# An antibody Fv against a Streptomyces SH3 domain-containing protein

This site on a Streptomyces SH3 domain-containing protein mixes exposed aromatic rings with charges of both signs and a C-terminal loop whose backbone is open to hydrogen bonding. A binder has to cover the greasy surface while finding partners for the polar groups it takes out of water.

Target: MLGATVLTLGTILAATPVAGATDTVARDGRPAVENRGDFAVERSFTTWATNVNVRHNNADYARCNNSPSVANCPNVRGKVNPGESFEAWCQKRGSQTVGGNPYWVYIIRPNFSGWMASYYVDYPDHVLPDTPFC

Starting Fv: VH: QVQLVQSGAEVKKPGSSVKVSCKASGGTFKYVATHWVRQAPGQGLEYLGYIVASLEFINYNEKFKGRVTITADKSTSTAYMELSSLRSEDTAVYYCARDKGYFPSDALAYWGQGTMVTVSS VL: DVVMTQSPLSLPVTLGQPASISCRSSQSLLLSSGNNLLYWFQQRPGQSPRRLIYKASNRDSGVPDRFSGSGSGTDFTLKISRVEAEDVGVYYCMQGLEAPYTFGQGTKLEIK

Modelled complex:
């Protein structure tokens, strides 16, 4: 009598905007962008290197934050590898130059945050775009 | 929709310390920076520093050379600023301000009512 | 530190006339995205500062459209197309590029 016909509903929306509102809306004073979760797309980067250390100083946040370096930020909070994106929160010159690049970036991953030498960010210049100085 | 309520006015003697609180209500952004700014009578605005508690990130204006300590209590949504070794020139209104959205794009969108701190002998 | 310089410091204006406030920074506030990290605040007598403009040209919600911000790099302007009595107060620019964030000296707007 009644056959159950399975309809394949085509997910046809090929015209959906990529990356939500990032291209169409400048980040111009809107509240936190709901469709991007906790991260801003324009400050999202990857690394070209494997097992890159993300550092802090568990005993003295200020020493590390004021002048990033291996010496001032001895604690490894986590590691990043190629294909693992991270958000750049802010950047500054550290007291240690790595690969000719004196800049360090405070990065955010879902499970940890900390300082990374900017040399390891997959970007051609020492200073990262759209990333404020702290 | 975000409200910042600060602690009341204080009168202090030189050499003592003051701790001003700033309680936030409303807002949902996880990475919220809370800033401290002061204004001496008849003068402009002067930046003291900020905290992003969720990131364990604190920045101080070096002008104050370790006299300022900024902290936060996430469970009560309250930020604190403590100024030590008070001098008469520290007499000012102390404001907290909070970002609306993503730092620094949406910086200092909300302001507290201010806390008058008077330092006199 | 980035130095912010405002002019004029005192601005008497006839009610209903335009007003213009200049702000200059000691270094460029322009990001590669095209955004300028420059902010304008209004402080009415006896009140806390209120943000008017963020990222050089974007009006906050609830700010009248007679206020506009413009400029890029190191030179920025706040304009009020027709000054009203409620606009009396001190106006500050601020840079958000590099901590410590720094303010201009303030421009006191008064009705003649």

Every structure here is predicted, and the binding outcomes are computed from those modelled interfaces rather than measured. Numbering runs sequentially along each chain. Binder residues are marked heavy-chain or light-chain, and the rest belong to the target.

At the start, heavy-chain Val52, Leu55, Tyr102 and Phe103 gather around the target's Trp89, while the light chain meets the C-terminal loop at Asp130 and Phe133. Each design is compared with the baseline, the best one so far.

## The heavy-chain loops and their neighbours

For the heavy-chain K30R variant, the predicted strength of binding holds about level. Neither lysine nor arginine finds a lasting partner from this CDR-H1 position, so although the pose shifts, one spare positive charge seems as good as another.

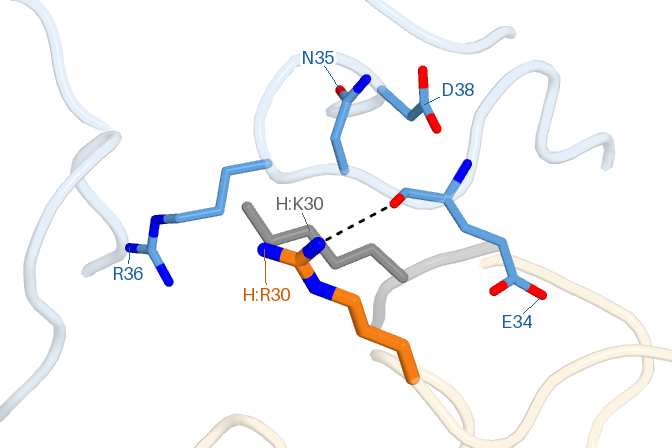
Heavy-chain K30R with target Glu34, Asn35, Arg36 and Asp38, showing the old side chain in gray, the new in orange and the target's residues in blue. Here and below, any dashes link polar atoms that lie close in one sampled model; the description keeps to bonds found in a majority of the models.

Carrying heavy-chain Y31F and F103G with light-chain N58D, the Fv is predicted to bind worse than the baseline. Beforehand, heavy-chain Tyr31 rests on Ile108, heavy-chain Phe103 lies against Trp89 and Pro132 with its backbone bonded to Arg43, and light-chain Asn58 has no stable contact. The variant cannot be placed reliably. Losing the ring to glycine is a plausible cost, but that swap is not isolated.

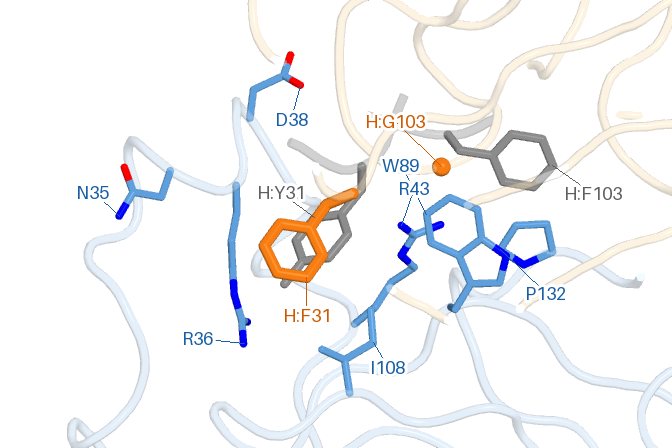
Heavy-chain Y31F and F103G with target Arg43, Trp89, Ile108 and Pro132.

The design with heavy-chain Y50H and P104D plus light-chain E98L is computed to lower affinity. In the baseline, heavy-chain Tyr50 grazes Cys134, heavy-chain Pro104 meets Pro132, and light-chain Glu98 leans on Phe133. Again there is no trustworthy pose. A carboxylate may suit Pro132 less than a nonpolar ring does, though any of the swaps could be responsible.

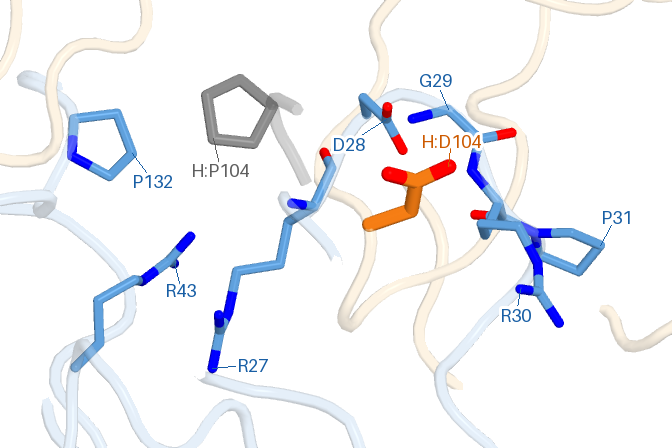
Heavy-chain P104D, laid onto the earlier pose, with target Arg43 and Pro132.

With heavy-chain Y102R, modelled binding strength stays about the same. The CDR-H3 tyrosine touches Ala40, Glu87 and Trp89 and hydrogen-bonds to Glu87. Arginine makes a salt bridge with Glu87 but brings its charge close to Arg43. Elsewhere, the backbones of heavy-chain Ile58 and light-chain Ser32 gain bonds to Asn65 and Asp130, respectively. Gains and costs appear to cancel, and tyrosine stays.

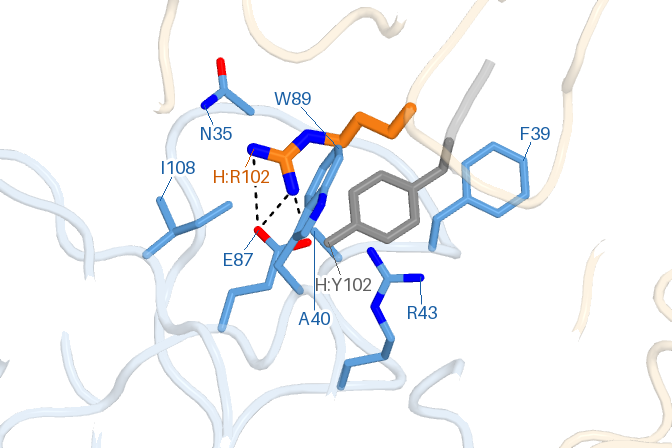
Heavy-chain Y102R with target Ala40, Arg43, Glu87 and Trp89.

Carrying heavy-chain D106W, the Fv is expected to bind much like the baseline. The CDR-H3 aspartate has no regular partner, and tryptophan only brushes Glu34 and Asn35, probably burying too little to matter. In the shifted pose, light-chain Ser32 gains a hydrogen bond to Asp130, while heavy-chain Tyr102 loses its packing against Glu87. The starting Fv remains the baseline.

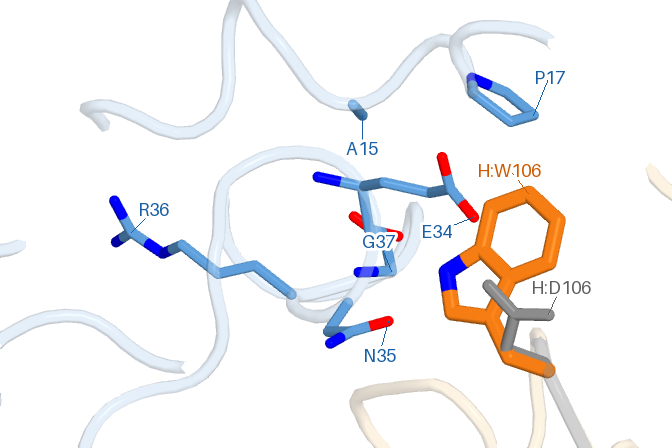
Heavy-chain D106W, with the old binder laid onto the new pose, and target Glu34 and Asn35.

## CDR-L1 and the C-terminal loop

The combination of heavy-chain F29S with light-chain L31R and S33N is predicted to enhance affinity greatly, and becomes the baseline. Where light-chain Leu31 sets a hydrocarbon against charged Asp130, arginine hydrogen-bonds to the backbone of Thr131 and lies along Phe133. Light-chain Asn33 gives up serine's hydrogen bonds to Asp130 and only skims it. Heavy-chain position 29 has no consistent contact before or after.

The pose also moves. Light-chain Ser32 bonds to the backbone of Asp130, heavy-chain Tyr60 reaches Ala62, and the backbone of light-chain Ala99 replaces heavy-chain Asn59 as partner to the Cys134 backbone. Arginine, a long donor able to serve both a carbonyl and a ring, is an attractive explanation, but the credit belongs to the swaps jointly.

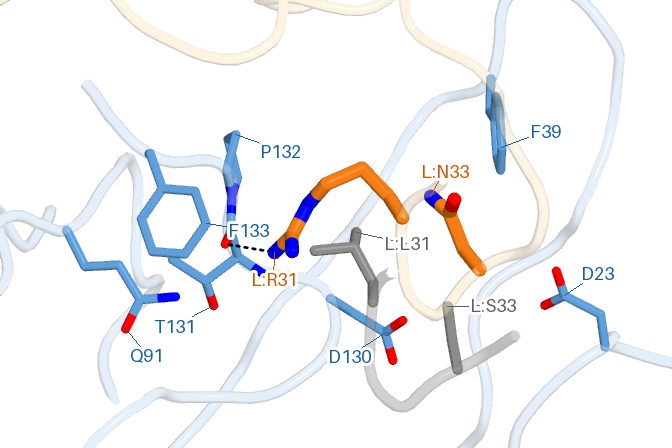
Light-chain L31R and S33N with target Asp130, Thr131, Pro132 and Phe133.

## The polar contacts of CDR-H2 and CDR-L1

For the design with heavy-chain K30R, E56G and S105L, predicted binding weakens. Heavy-chain Glu56 forms a salt bridge with Arg77, touches and hydrogen-bonds to Tyr61, and bonds through its backbone to His56 and Asn65. Glycine keeps only the Asn65 bond. Heavy-chain Leu105 reaches Phe39, which serine does not, and heavy-chain position 30 stays unengaged.

As the pose shifts, heavy-chain Leu55 lets go of Tyr106 and Ile108, and heavy-chain Tyr60 leaves Ala62. New contacts with Trp89, Asp130 and Cys134 evidently do not compensate. The missing carboxylate is the likeliest cause, although its removal is not tested alone.

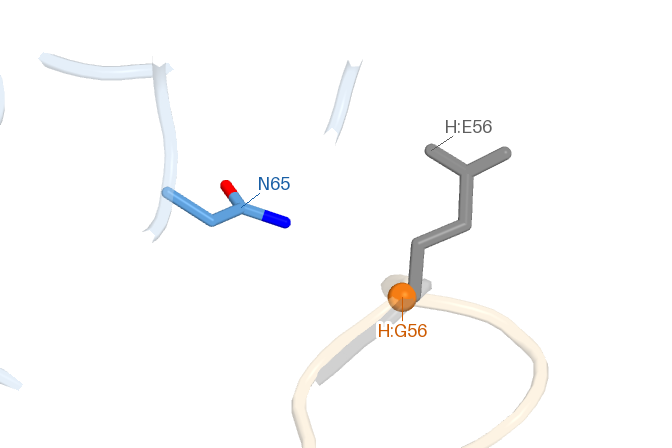
Heavy-chain E56G, with the old binder laid onto the new pose, and target Asn65.

Carrying light-chain R31F alone, the Fv binds worse than the baseline in the prediction. Phenylalanine settles against Asp130, Thr131 and Pro132 in an altered pose, without arginine's bond to the Thr131 backbone or its contact with Phe133. This loop seems to value a hydrogen-bond donor above nonpolar coverage.

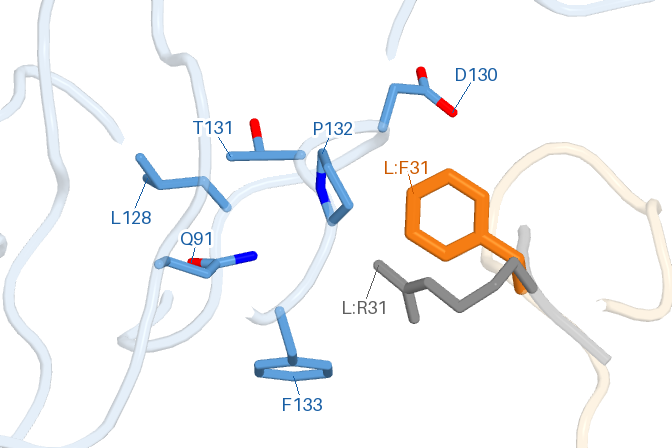
Light-chain R31F with target Asp130, Thr131, Pro132 and Phe133.

## Around the target's Trp89

Heavy-chain Y102R, made on the current baseline, is computed to lower affinity. Here tyrosine lies against Arg43, Glu87 and Trp89 and hydrogen-bonds to Glu87. Arginine still touches Trp89 and pairs with Glu87, but again approaches Arg43, and the shifted pose separates heavy-chain Phe103 from Pro132. A swap tolerated earlier may cost more now that the ring also fits against Arg43.

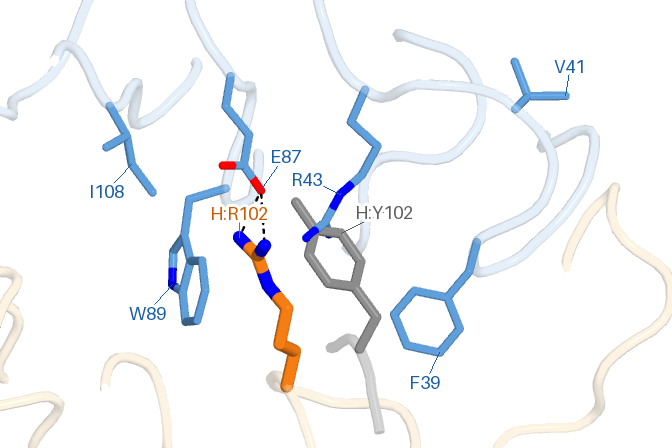
Heavy-chain Y102R with target Phe39, Arg43, Glu87 and Trp89.

For heavy-chain G101F, the expected strength of binding drops. Neither residue holds a contact with the target, and heavy-chain Tyr102 even gains one with Phe39, so the contacts do not explain the loss. CDR-H3 may need glycine's backbone freedom.

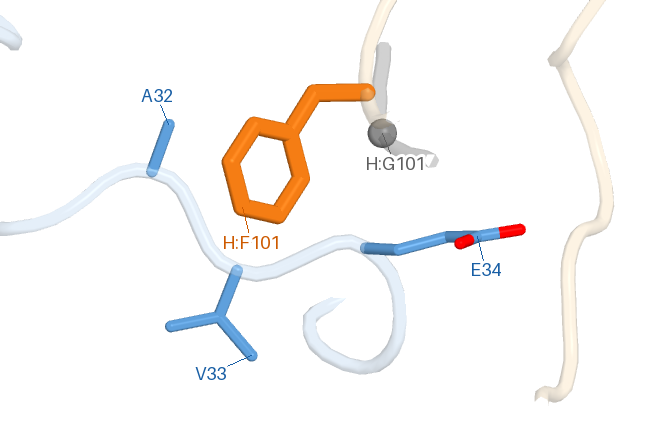
Heavy-chain G101F with target Ala32, Val33 and Glu34.

With heavy-chain Y31F by itself, the Fv is modelled as a weaker binder than the baseline. Tyrosine spans Trp89 and Ile108, whereas phenylalanine keeps only Trp89, and light-chain Ser32 loses its bond to the Asp130 backbone. The hydroxyl has no identified hydrogen-bond partner, but may help seat the ring.

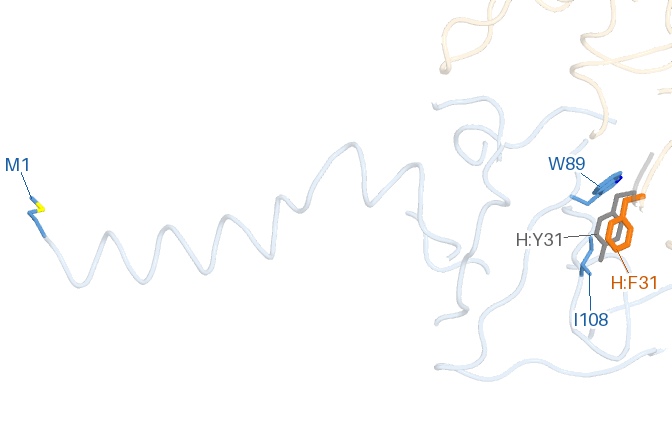
Heavy-chain Y31F with target Trp89 and Ile108.

## Across the charged patches

The design with heavy-chain S54T and E56G plus light-chain R31F is predicted to lower affinity sharply. Heavy-chain position 54 stays out of steady contact. The glycine again forfeits His56, Tyr61 and Arg77, and the phenylalanine trades the Thr131 bond and Phe133 contact for packing along Asp130 to Pro132. The pose moves, and heavy-chain Tyr102 loses its hydrogen bond to Glu87. Weakening several polar anchors together may explain the size of the fall.

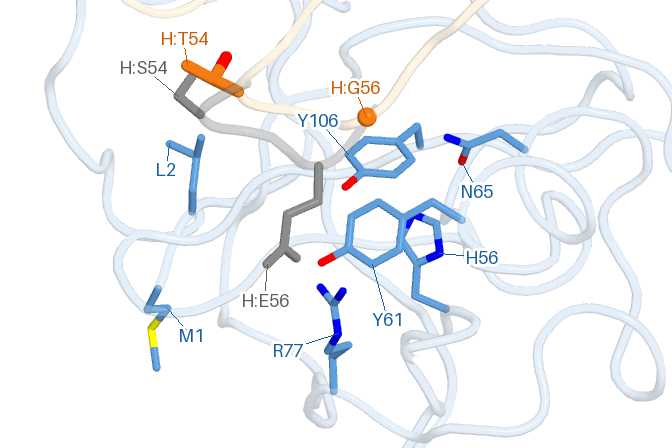
Heavy-chain E56G and S54T with target His56, Tyr61, Asn65 and Arg77.

With heavy-chain K30R and Y102R plus light-chain R31F, computed binding strength declines. Heavy-chain position 30 remains idle, heavy-chain Arg102 exchanges ring packing for a Glu87 salt bridge close to Arg43, and light-chain Phe31 again covers the loop without bonding to Thr131. The pose shifts, and the backbone of heavy-chain Glu56 releases Asn65. The last two swaps each hurt alone on this baseline, so both probably contribute.

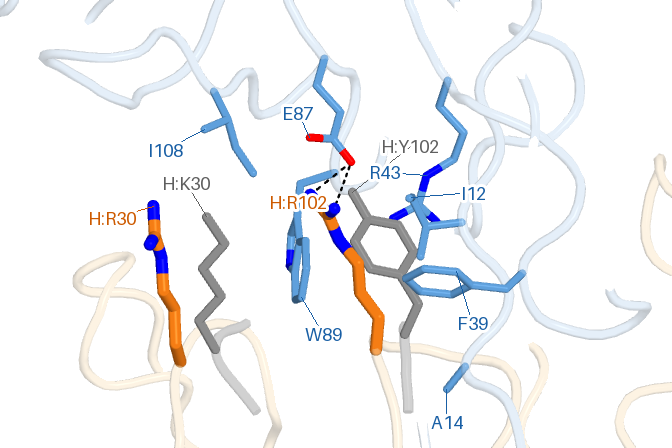
Heavy-chain Y102R and K30R with target Arg43, Glu87, Trp89 and Ile108.

Carrying heavy-chain E56D, the Fv is predicted to bind better than the baseline, and the swap is kept. Aspartate preserves the Arg77 salt bridge, the packing and hydrogen bond with Tyr61, and the backbone bond to His56, dropping the one to Asn65. No new contact at this position accounts for the gain. Perhaps the shorter side chain places the same charge with less flexibility to surrender.

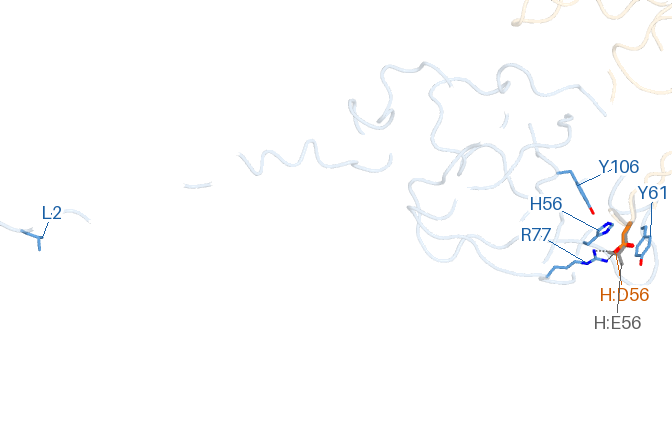
Heavy-chain E56D with target His56, Tyr61 and Arg77.

Heavy-chain D56G with light-chain R31F and N33K is computed to be strongly affinity-lowering. Glycine abandons His56, Tyr61 and Arg77 for a backbone bond to Asn65. Light-chain Phe31 touches Phe39 and Asp130 to Pro132 but lacks arginine's hydrogen bond, and light-chain Lys33 loses asparagine's contact with Asp130 despite its complementary charge. The shifted pose adds packing at Trp89 and Phe39, but breaks the backbone bonds of heavy-chain Leu55 and Ile58 and lifts heavy-chain Tyr60 off Ala62. Extra packing again seems a poor substitute for polar anchors.

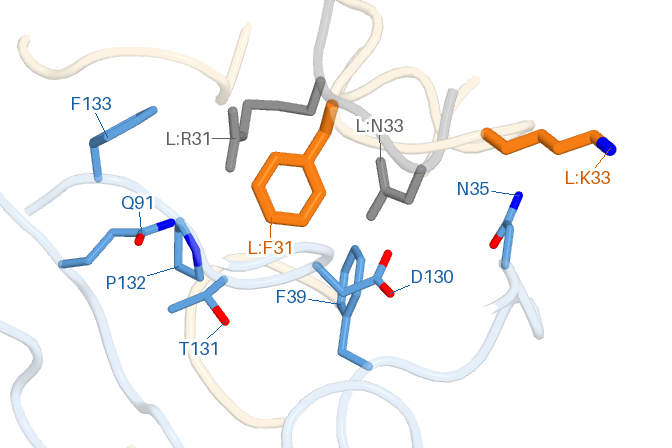
Light-chain R31F and N33K with target Phe39, Asp130, Thr131 and Pro132.

## The whole interface

The best design carries heavy-chain F29S and E56D with light-chain L31R and S33N. It is predicted to bind far better than the start, with moderate confidence in the modelled interface.

Final Fv: VH: QVQLVQSGAEVKKPGSSVKVSCKASGGTSKYVATHWVRQAPGQGLEYLGYIVASLDFINYNEKFKGRVTITADKSTSTAYMELSSLRSEDTAVYYCARDKGYFPSDALAYWGQGTMVTVSS VL: DVVMTQSPLSLPVTLGQPASISCRSSQSLLRSNGNNLLYWFQQRPGQSPRRLIYKASNRDSGVPDRFSGSGSGTDFTLKISRVEAEDVGVYYCMQGLEAPYTFGQGTKLEIK

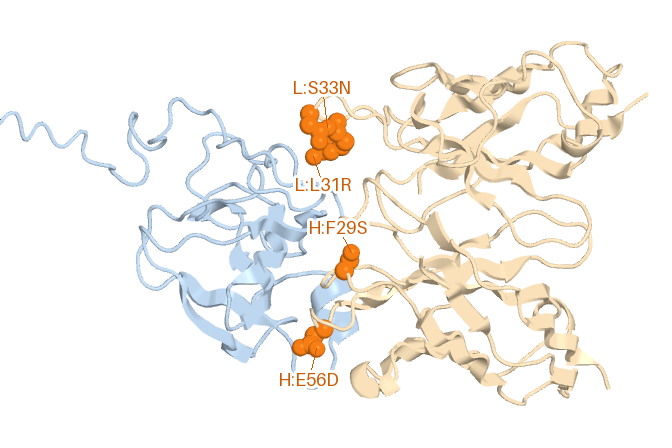
The final complex, with the target pale blue, the binder pale orange and side chains that differ from the start as orange spheres.

The predictions favor an aromatic and aliphatic core held by polar anchors. Heavy-chain Tyr31, Val52, Leu55, Tyr102 and Phe103 surround Trp89, heavy-chain Phe57 lies against Tyr106 and Trp115, and heavy-chain Pro104 covers Pro132. Of these, only the tyrosines are probed singly, and both are preferred once the light-chain swaps are in place. For the anchors, the models favor a carboxylate at heavy-chain 56 facing Arg77 and Tyr61, aspartate ahead of glutamate, and arginine at light-chain 31 reaching the Thr131 backbone and Phe133.

They argue against phenylalanine at light-chain 31, a bulky ring at heavy-chain 101 and a positive charge beside Arg43. Glycine at heavy-chain 56 or 103 also looks unfavorable, though only combined swaps say so. Larger side chains at heavy-chain 30 and 106, where the target offers little to hold, bring no predicted gain.